The target is a Tudor domain-containing protein from Toxocara canis, or perhaps one domain of it. Tudor domains are best known for recognizing methylated arginine or lysine.

Target sequence: MFQLALPEGCHCEVLVCSIVDAGHFFVQQPAHPSYQSLSRLDCYMFAVYSISAGIPQLPKPCEPGLLCAAPANGGWFRAVTVACSEVEDEVLVQFVDYGGYSSILRSDLRQIRSDFMSLPFQAAECYLAHVQPVDGSSSWSSKATKIFQALTTGRVVDAFVVGHDIDDMMI

The starting design is a minibinder of 63 residues.

Starting design: MSEFERKLERGIAGMSPERQEAARAFYRRVRHLIEEADAEEVLQIIVQFFANGALVIGKDPYR

How does it sit? Helix 2 places Phe26, Val30 and Leu33 against the target's Ile147. Helix 3 runs past the target's loop around Val134 and Trp140, with Glu41 and Gln44 making hydrogen bonds there, while Phe49 and Phe50 reach the target's Leu151. Strand 1, residues 55 to 57, pairs its backbone with two target stretches, one around Tyr127 and Ala129, the other around Phe160 and Val162. Nothing here was measured at the bench: structures and binding outcomes alike are computed predictions.

Problem: The first candidate carries E40S/Q48N, two mutations on helix 3. Do they help or hurt?

Solution: They hurt, by prediction, and the start remains the incumbent. Glu40 rests against the target's Val134, and the smaller Ser40 hardly reaches it. Asn48 keeps Gln48's side-chain hydrogen bond to the backbone of Ala129. Perhaps the shorter side chains simply fill less space, but the pair cannot tell us which mutation costs more.

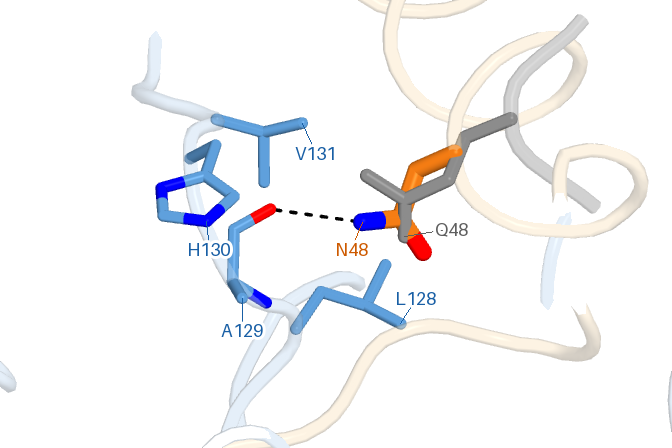
Q48N in close-up, with the old side chain gray, the new one orange, and the target's Leu128, Ala129, His130 and Val131 blue. Here and below, any dashes link polar atoms that lie close in one sampled model; the description keeps to bonds found in a majority of the models.

Problem: Next come E35R, in the loop before helix 3, and F50W, near that helix's end. Does E35R/F50W compromise recognition of the target?

Solution: Yes, predicted recognition is compromised, and the incumbent stays. Glu35 forms a salt bridge with the target's Lys143; Arg35 puts positive charge beside positive charge, a likely source of repulsion. Trp50 still touches Leu151, as Phe50 does. The whole binder also shifts, and Ala54 and Leu55 lose backbone hydrogen bonds, so the blame cannot be divided.

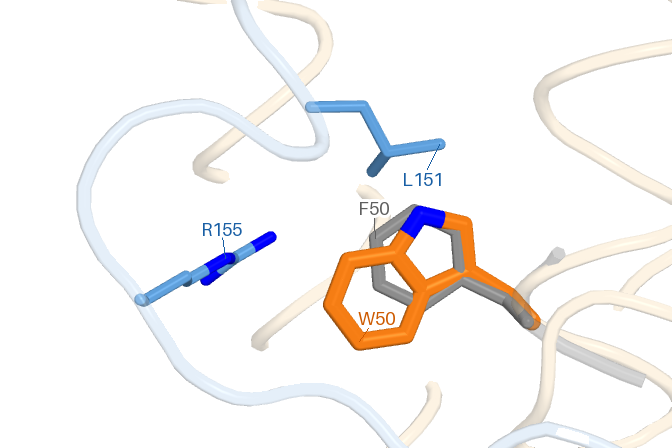
F50W in close-up, with the target's Leu151 and Arg155.

Problem: True or false: relative to the incumbent, L33V/E40L, one mutation on helix 2 and one on helix 3, would favor binding to the target.

Solution: False; it is predicted to disfavor binding, and the incumbent stands. Leu33 lies against the target's Ile147, whereas the smaller Val33 touches Lys143 instead. Leu40 keeps the contact with Val134. Losing a greasy partner at position 33 may matter, though the two mutations are not separated.

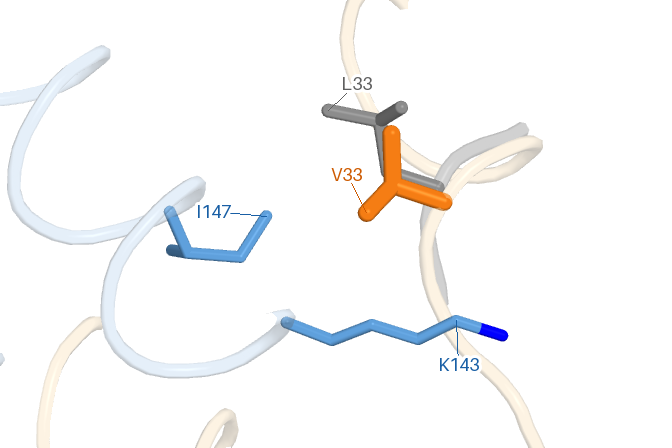
L33V in close-up, with the target's Lys143 and Ile147.

Problem: Now a single mutation in the middle of strand 1: V56I. Does it help or hurt?

Solution: Neither, by prediction; the candidate comes out about level, and the incumbent is kept. Val56 nestles among the target's Phe25, Cys126, Ala159 and Val161. Ile56 keeps all four, along with the backbone hydrogen bonds to Phe160 and Val162, and adds Leu6. The extra contact brings no visible gain.

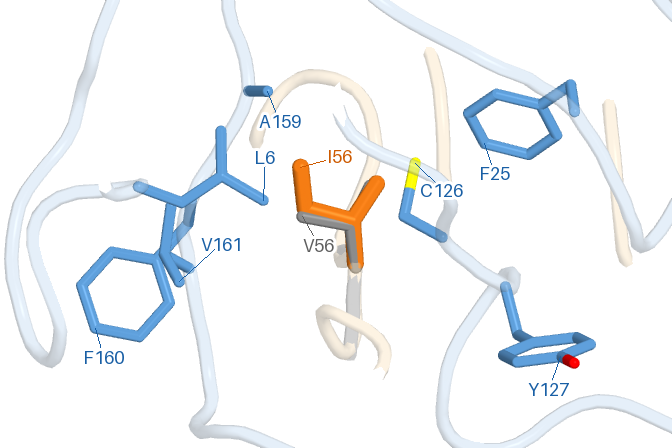
V56I in close-up, with the target's Leu6, Phe25, Cys126, Tyr127, Ala159, Phe160 and Val161.

Problem: F50E/L55Q puts a charged side chain near the end of helix 3 and a polar one at the start of strand 1. Does it compromise recognition of the target?

Solution: Yes, and the predicted loss is large; the incumbent stays. Glu50 gives up Leu151 for a salt bridge with the target's Arg155. Gln55 gains a hydrogen bond to His130 and still touches Phe160. New polar bonds, then, do not rescue this candidate, possibly because both positions face nonpolar neighbors. Which mutation does more harm is unknown.

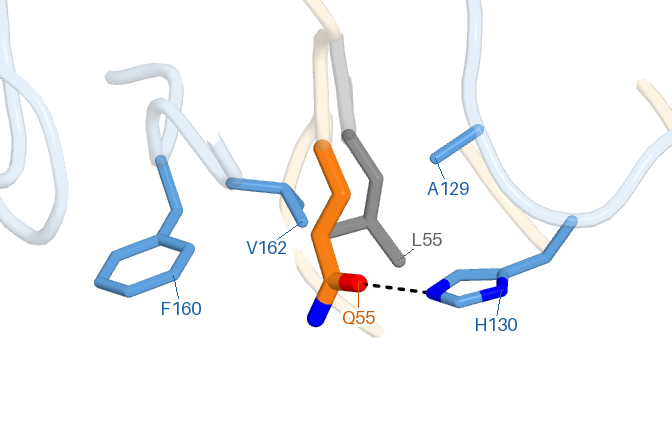
L55Q in close-up, with the target's Ala129, His130, Phe160 and Val162.

Problem: True or false: relative to the incumbent, G14P, in a loop of the binder, would favor binding to the target.

Solution: True, by prediction, and G14P joins the incumbent. Yet neither Gly14 nor Pro14 has a steady contact with the target, so the interface does not explain the gain. Proline is stiffer than glycine, and a steadier loop is one possible reason.

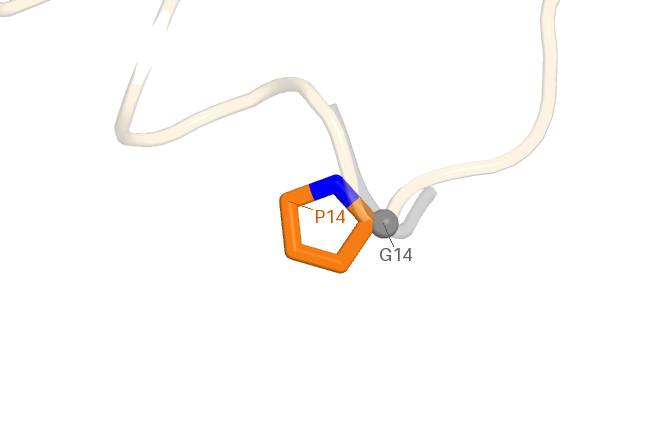
G14P in close-up, with no target residue near enough to be drawn.

Problem: Back to strand 1, with V56L on the new incumbent. Does it help or hurt?

Solution: It hurts, the predictions say, and the incumbent holds. Leu56 keeps its backbone hydrogen bonds and its contacts with Phe25, Cys126 and Ala159, but loses Val161. Valine and isoleucine both branch right beside the backbone; leucine branches one carbon further out. That difference in shape may be what this snug spot notices.

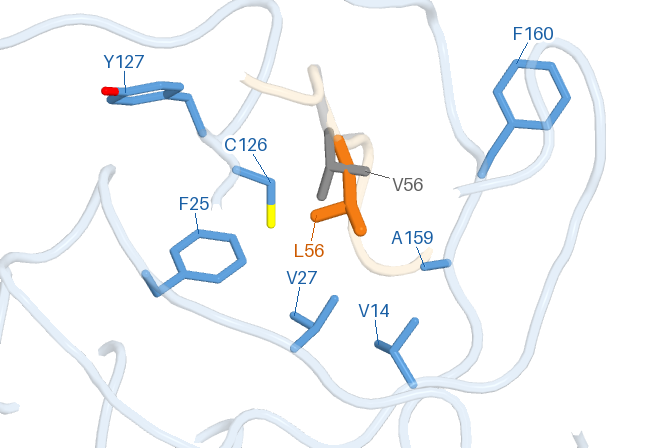
V56L in close-up, with the target's Val14, Phe25, Val27, Cys126, Tyr127, Ala159 and Phe160.

Problem: F49L replaces an aromatic ring on helix 3 with a smaller greasy side chain. Does it compromise recognition of the target?

Solution: Yes, severely, according to the predictions, and the incumbent is unchanged. Phe49 lies against the target's Leu151 and Val157. Leu49 cannot be placed with any confidence, so its contacts tell us little. The likeliest reading is that leucine cannot replace the broad, flat ring.

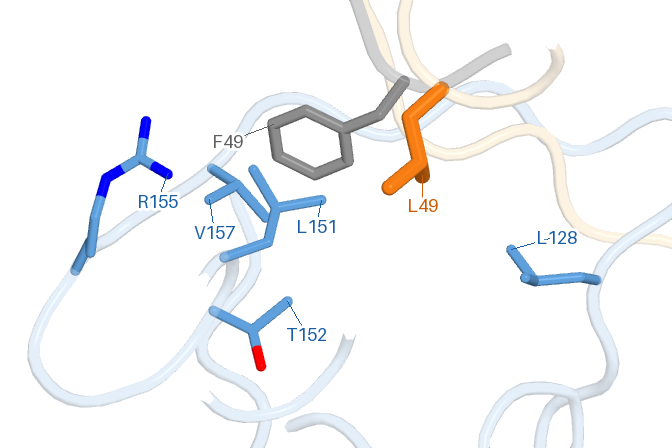
F49L in close-up, with the target's Leu128, Leu151, Thr152, Arg155 and Val157.

Problem: True or false: relative to the incumbent, Q44L, on helix 3, would favor binding to the target.

Solution: False; it is predicted to disfavor binding strongly, and the incumbent stays. Gln44 touches the target's Val131 and makes a side-chain hydrogen bond to the backbone of Gln132. Leu44 cannot make that bond and has only faint contact with either residue. The lost polar partner probably accounts for much of the drop.

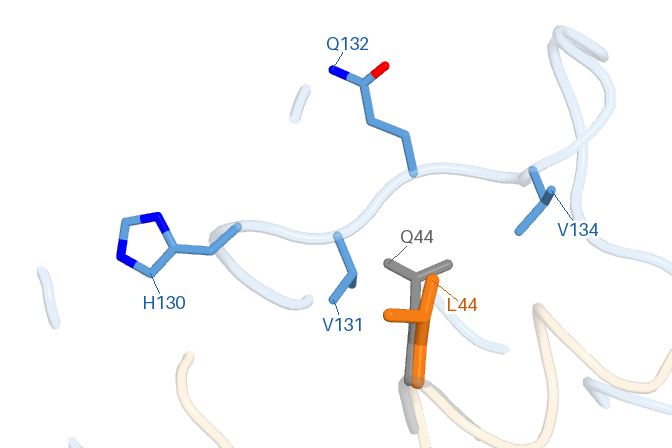
Q44L in close-up, with the target's His130, Val131, Gln132 and Val134.

Problem: I57L changes the last residue of strand 1. Does it help or hurt?

Solution: It hurts, by prediction, and the incumbent remains. The backbone hydrogen bond to Tyr127 survives, as does contact with Ala129, but Leu57 trades the target's His164 for Val162 and Gly163. As at position 56, leucine's different branching may fit the strand less well.

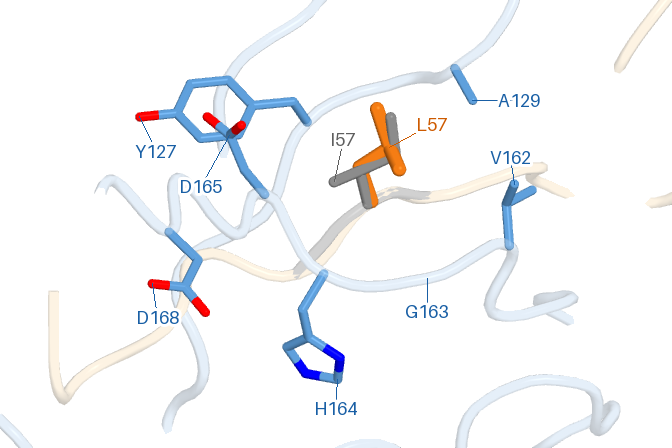
I57L in close-up, with target residues including Tyr127, Ala129, Val162, Gly163, His164 and Asp165.

Problem: D38N, near the start of helix 3, removes a negative charge while keeping nearly the same size. Does it compromise recognition of the target?

Solution: Yes, predicted recognition is compromised, and the incumbent stays. Asp38 hydrogen-bonds to the target's Ser141 and lies against Lys143. Asn38 only grazes both. Losing the charge beside a positive lysine is a plausible reason.

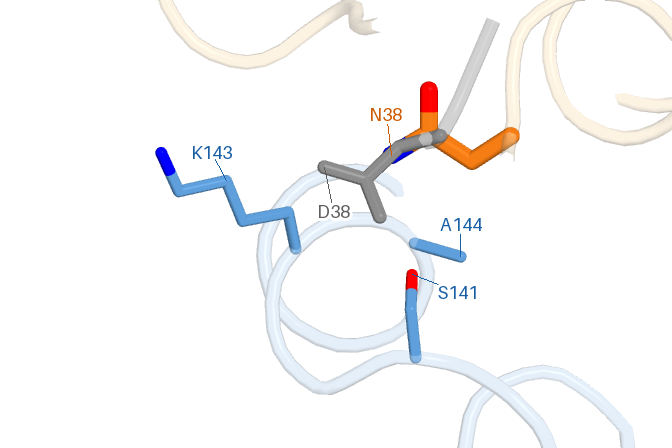
D38N in close-up, with the target's Ser141, Lys143 and Ala144.

Problem: True or false: relative to the incumbent, F26M/L55R, one mutation on helix 2 and one on strand 1, would favor binding to the target.

Solution: False; it is predicted to disfavor binding by a wide margin, and the incumbent is kept. Phe26 covers the target's Ile147, Ala150 and Leu151, while Leu55 touches Phe160. Neither Met26 nor Arg55 settles into a trustworthy position, so the contacts cannot say how the harm is shared.

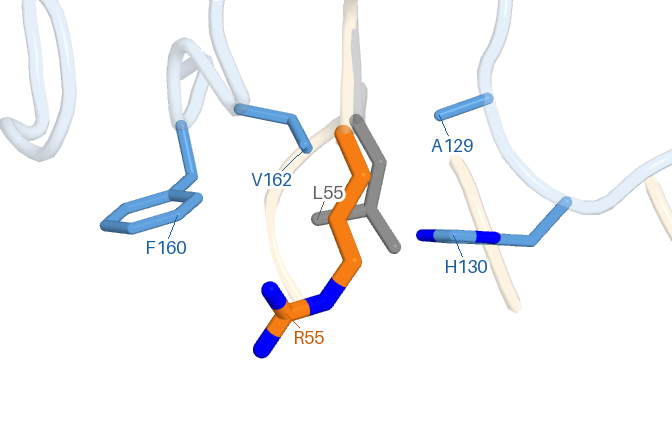
L55R in close-up, with the target's Ala129, His130, Phe160 and Val162.

Problem: E35D/D38S shortens one acid in the loop before helix 3 and removes another at the helix's start. Does it help or hurt?

Solution: It helps, by prediction, and both mutations join G14P in the incumbent. The contacts do not explain why: Asp35 hardly reaches Lys143, where Glu35 has a salt bridge, and Ser38 keeps contact with Lys143 but loses the hydrogen bond to Ser141. The credit belongs to the pair, not to either mutation alone.

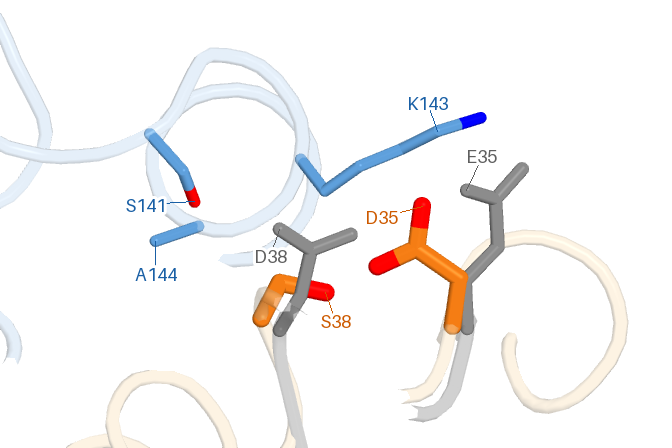
E35D and D38S in close-up, with the target's Ser141, Lys143 and Ala144.

Problem: L55R now appears alone, on this newer incumbent. Does it compromise recognition of the target?

Solution: Yes, predicted recognition is compromised, and the incumbent stays. Arg55 keeps the backbone hydrogen bond to Ala129 and the contact with Phe160, and even gains a hydrogen bond to His130. Still it loses, perhaps because a charged side chain suits these nonpolar surroundings poorly.

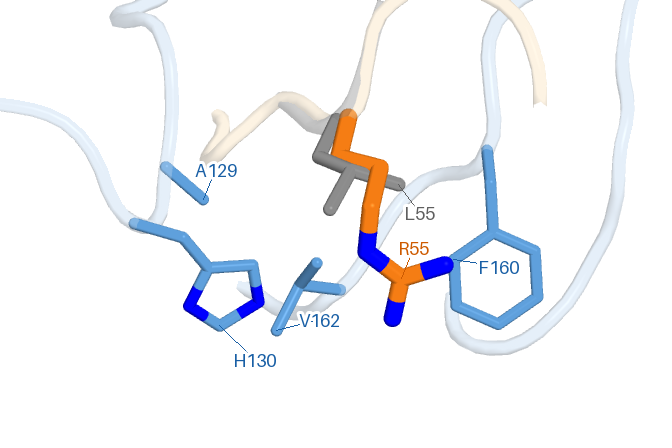
L55R alone in close-up, with the target's Ala129, His130, Phe160 and Val162.

Problem: True or false: relative to the incumbent, F49Y, which adds a hydroxyl group to the ring on helix 3, would favor binding to the target.

Solution: True, the predictions say, and F49Y joins the incumbent. Tyr49 keeps Leu151, gives up Val157 and gains a hydrogen bond to the target's Arg155, a likely contributor. The binder also shifts: Ala54 and Leu55 lose their earlier backbone hydrogen bonds, while Leu55 now touches Phe25. The new bond may therefore be only part of the story.

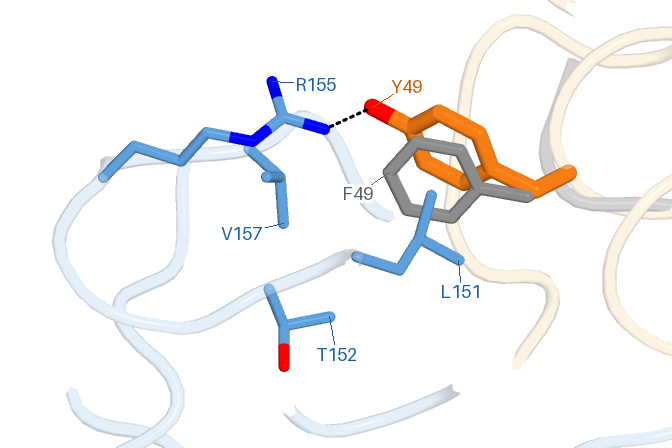
F49Y in close-up, with the target's Leu151, Thr152, Arg155 and Val157.

Problem: E41L swaps a charged residue on helix 3 for a greasy one. Does it help or hurt?

Solution: It hurts badly, by prediction, and the incumbent stands. Glu41 hydrogen-bonds to the target's Ser141 and to the backbone of Val134, while also touching Pro133, Trp140 and Ala144. Leu41 keeps those last three contacts but none of the hydrogen bonds. Their loss is the most likely reason.

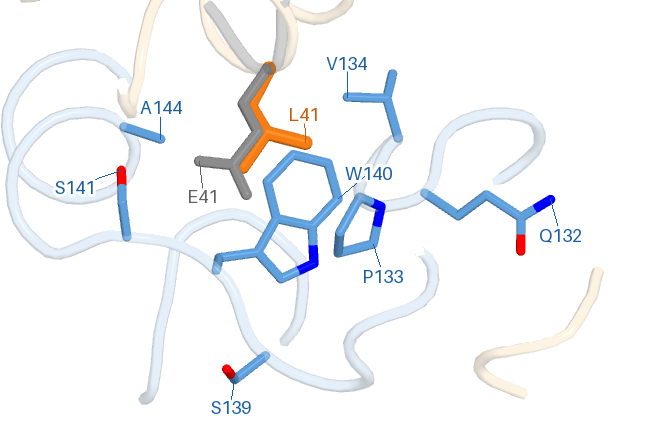
E41L in close-up, with target residues including Pro133, Val134, Trp140, Ser141 and Ala144.

Problem: Y49L tests leucine at position 49 again, this time in place of tyrosine. Does it compromise recognition of the target?

Solution: Yes, and again the predicted loss is large; the incumbent stays. Leu49 still touches Leu151 but has no hydrogen bond to Arg155. Since leucine also fails in place of phenylalanine, the missing ring probably matters as well as the missing hydroxyl.

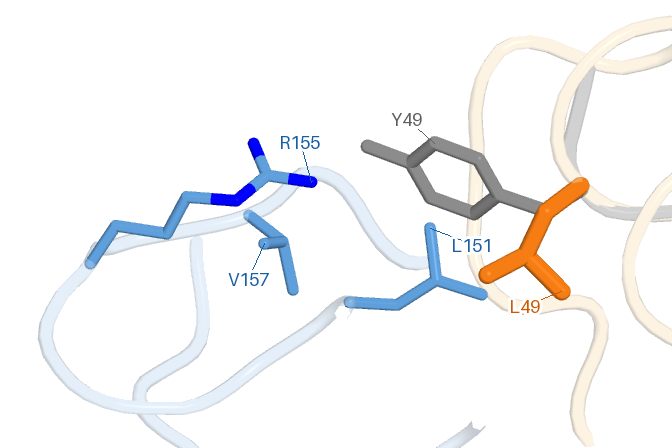
Y49L in close-up, with the target's Leu151, Arg155 and Val157.

The overall best is therefore the starting design with G14P/E35D/D38S/F49Y, predicted to bind far better than the start.

Final design: MSEFERKLERGIAPMSPERQEAARAFYRRVRHLIDEASAEEVLQIIVQYFANGALVIGKDPYR

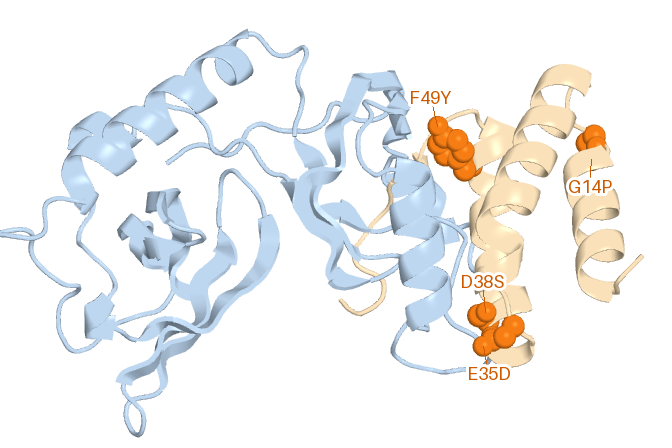
The whole final complex, with the target pale blue, the binder pale orange, and the side chains that differ from the start shown as orange spheres.

So what does this target want from a binder? The predictions favor an aromatic residue at position 49, best of all tyrosine, which can meet both Leu151 and Arg155. They favor polar side chains at 41 and 44, where Glu and Gln hydrogen-bond to the loop from Gln132 to Ser141; leucine at either place is costly. Along strand 1, they favor Val or Ile at 56 and Ile at 57, rather than leucine, and nonpolar Leu at 55, where arginine loses even with a new hydrogen bond.

Other lessons are softer. Phe26, Leu33 and Phe50 cover greasy target residues and seem worth keeping, but they change only in company. The same caution applies to Glu40 and Gln48. Near Lys143, an acid at 35 looks sensible and arginine looks risky, while position 38 disfavors asparagine and accepts serine, at least alongside Asp35. Proline at 14 is favored without touching the target at all. Above all, a new contact is not automatically a gain: ask what it replaces, and whether its chemistry suits the neighbors.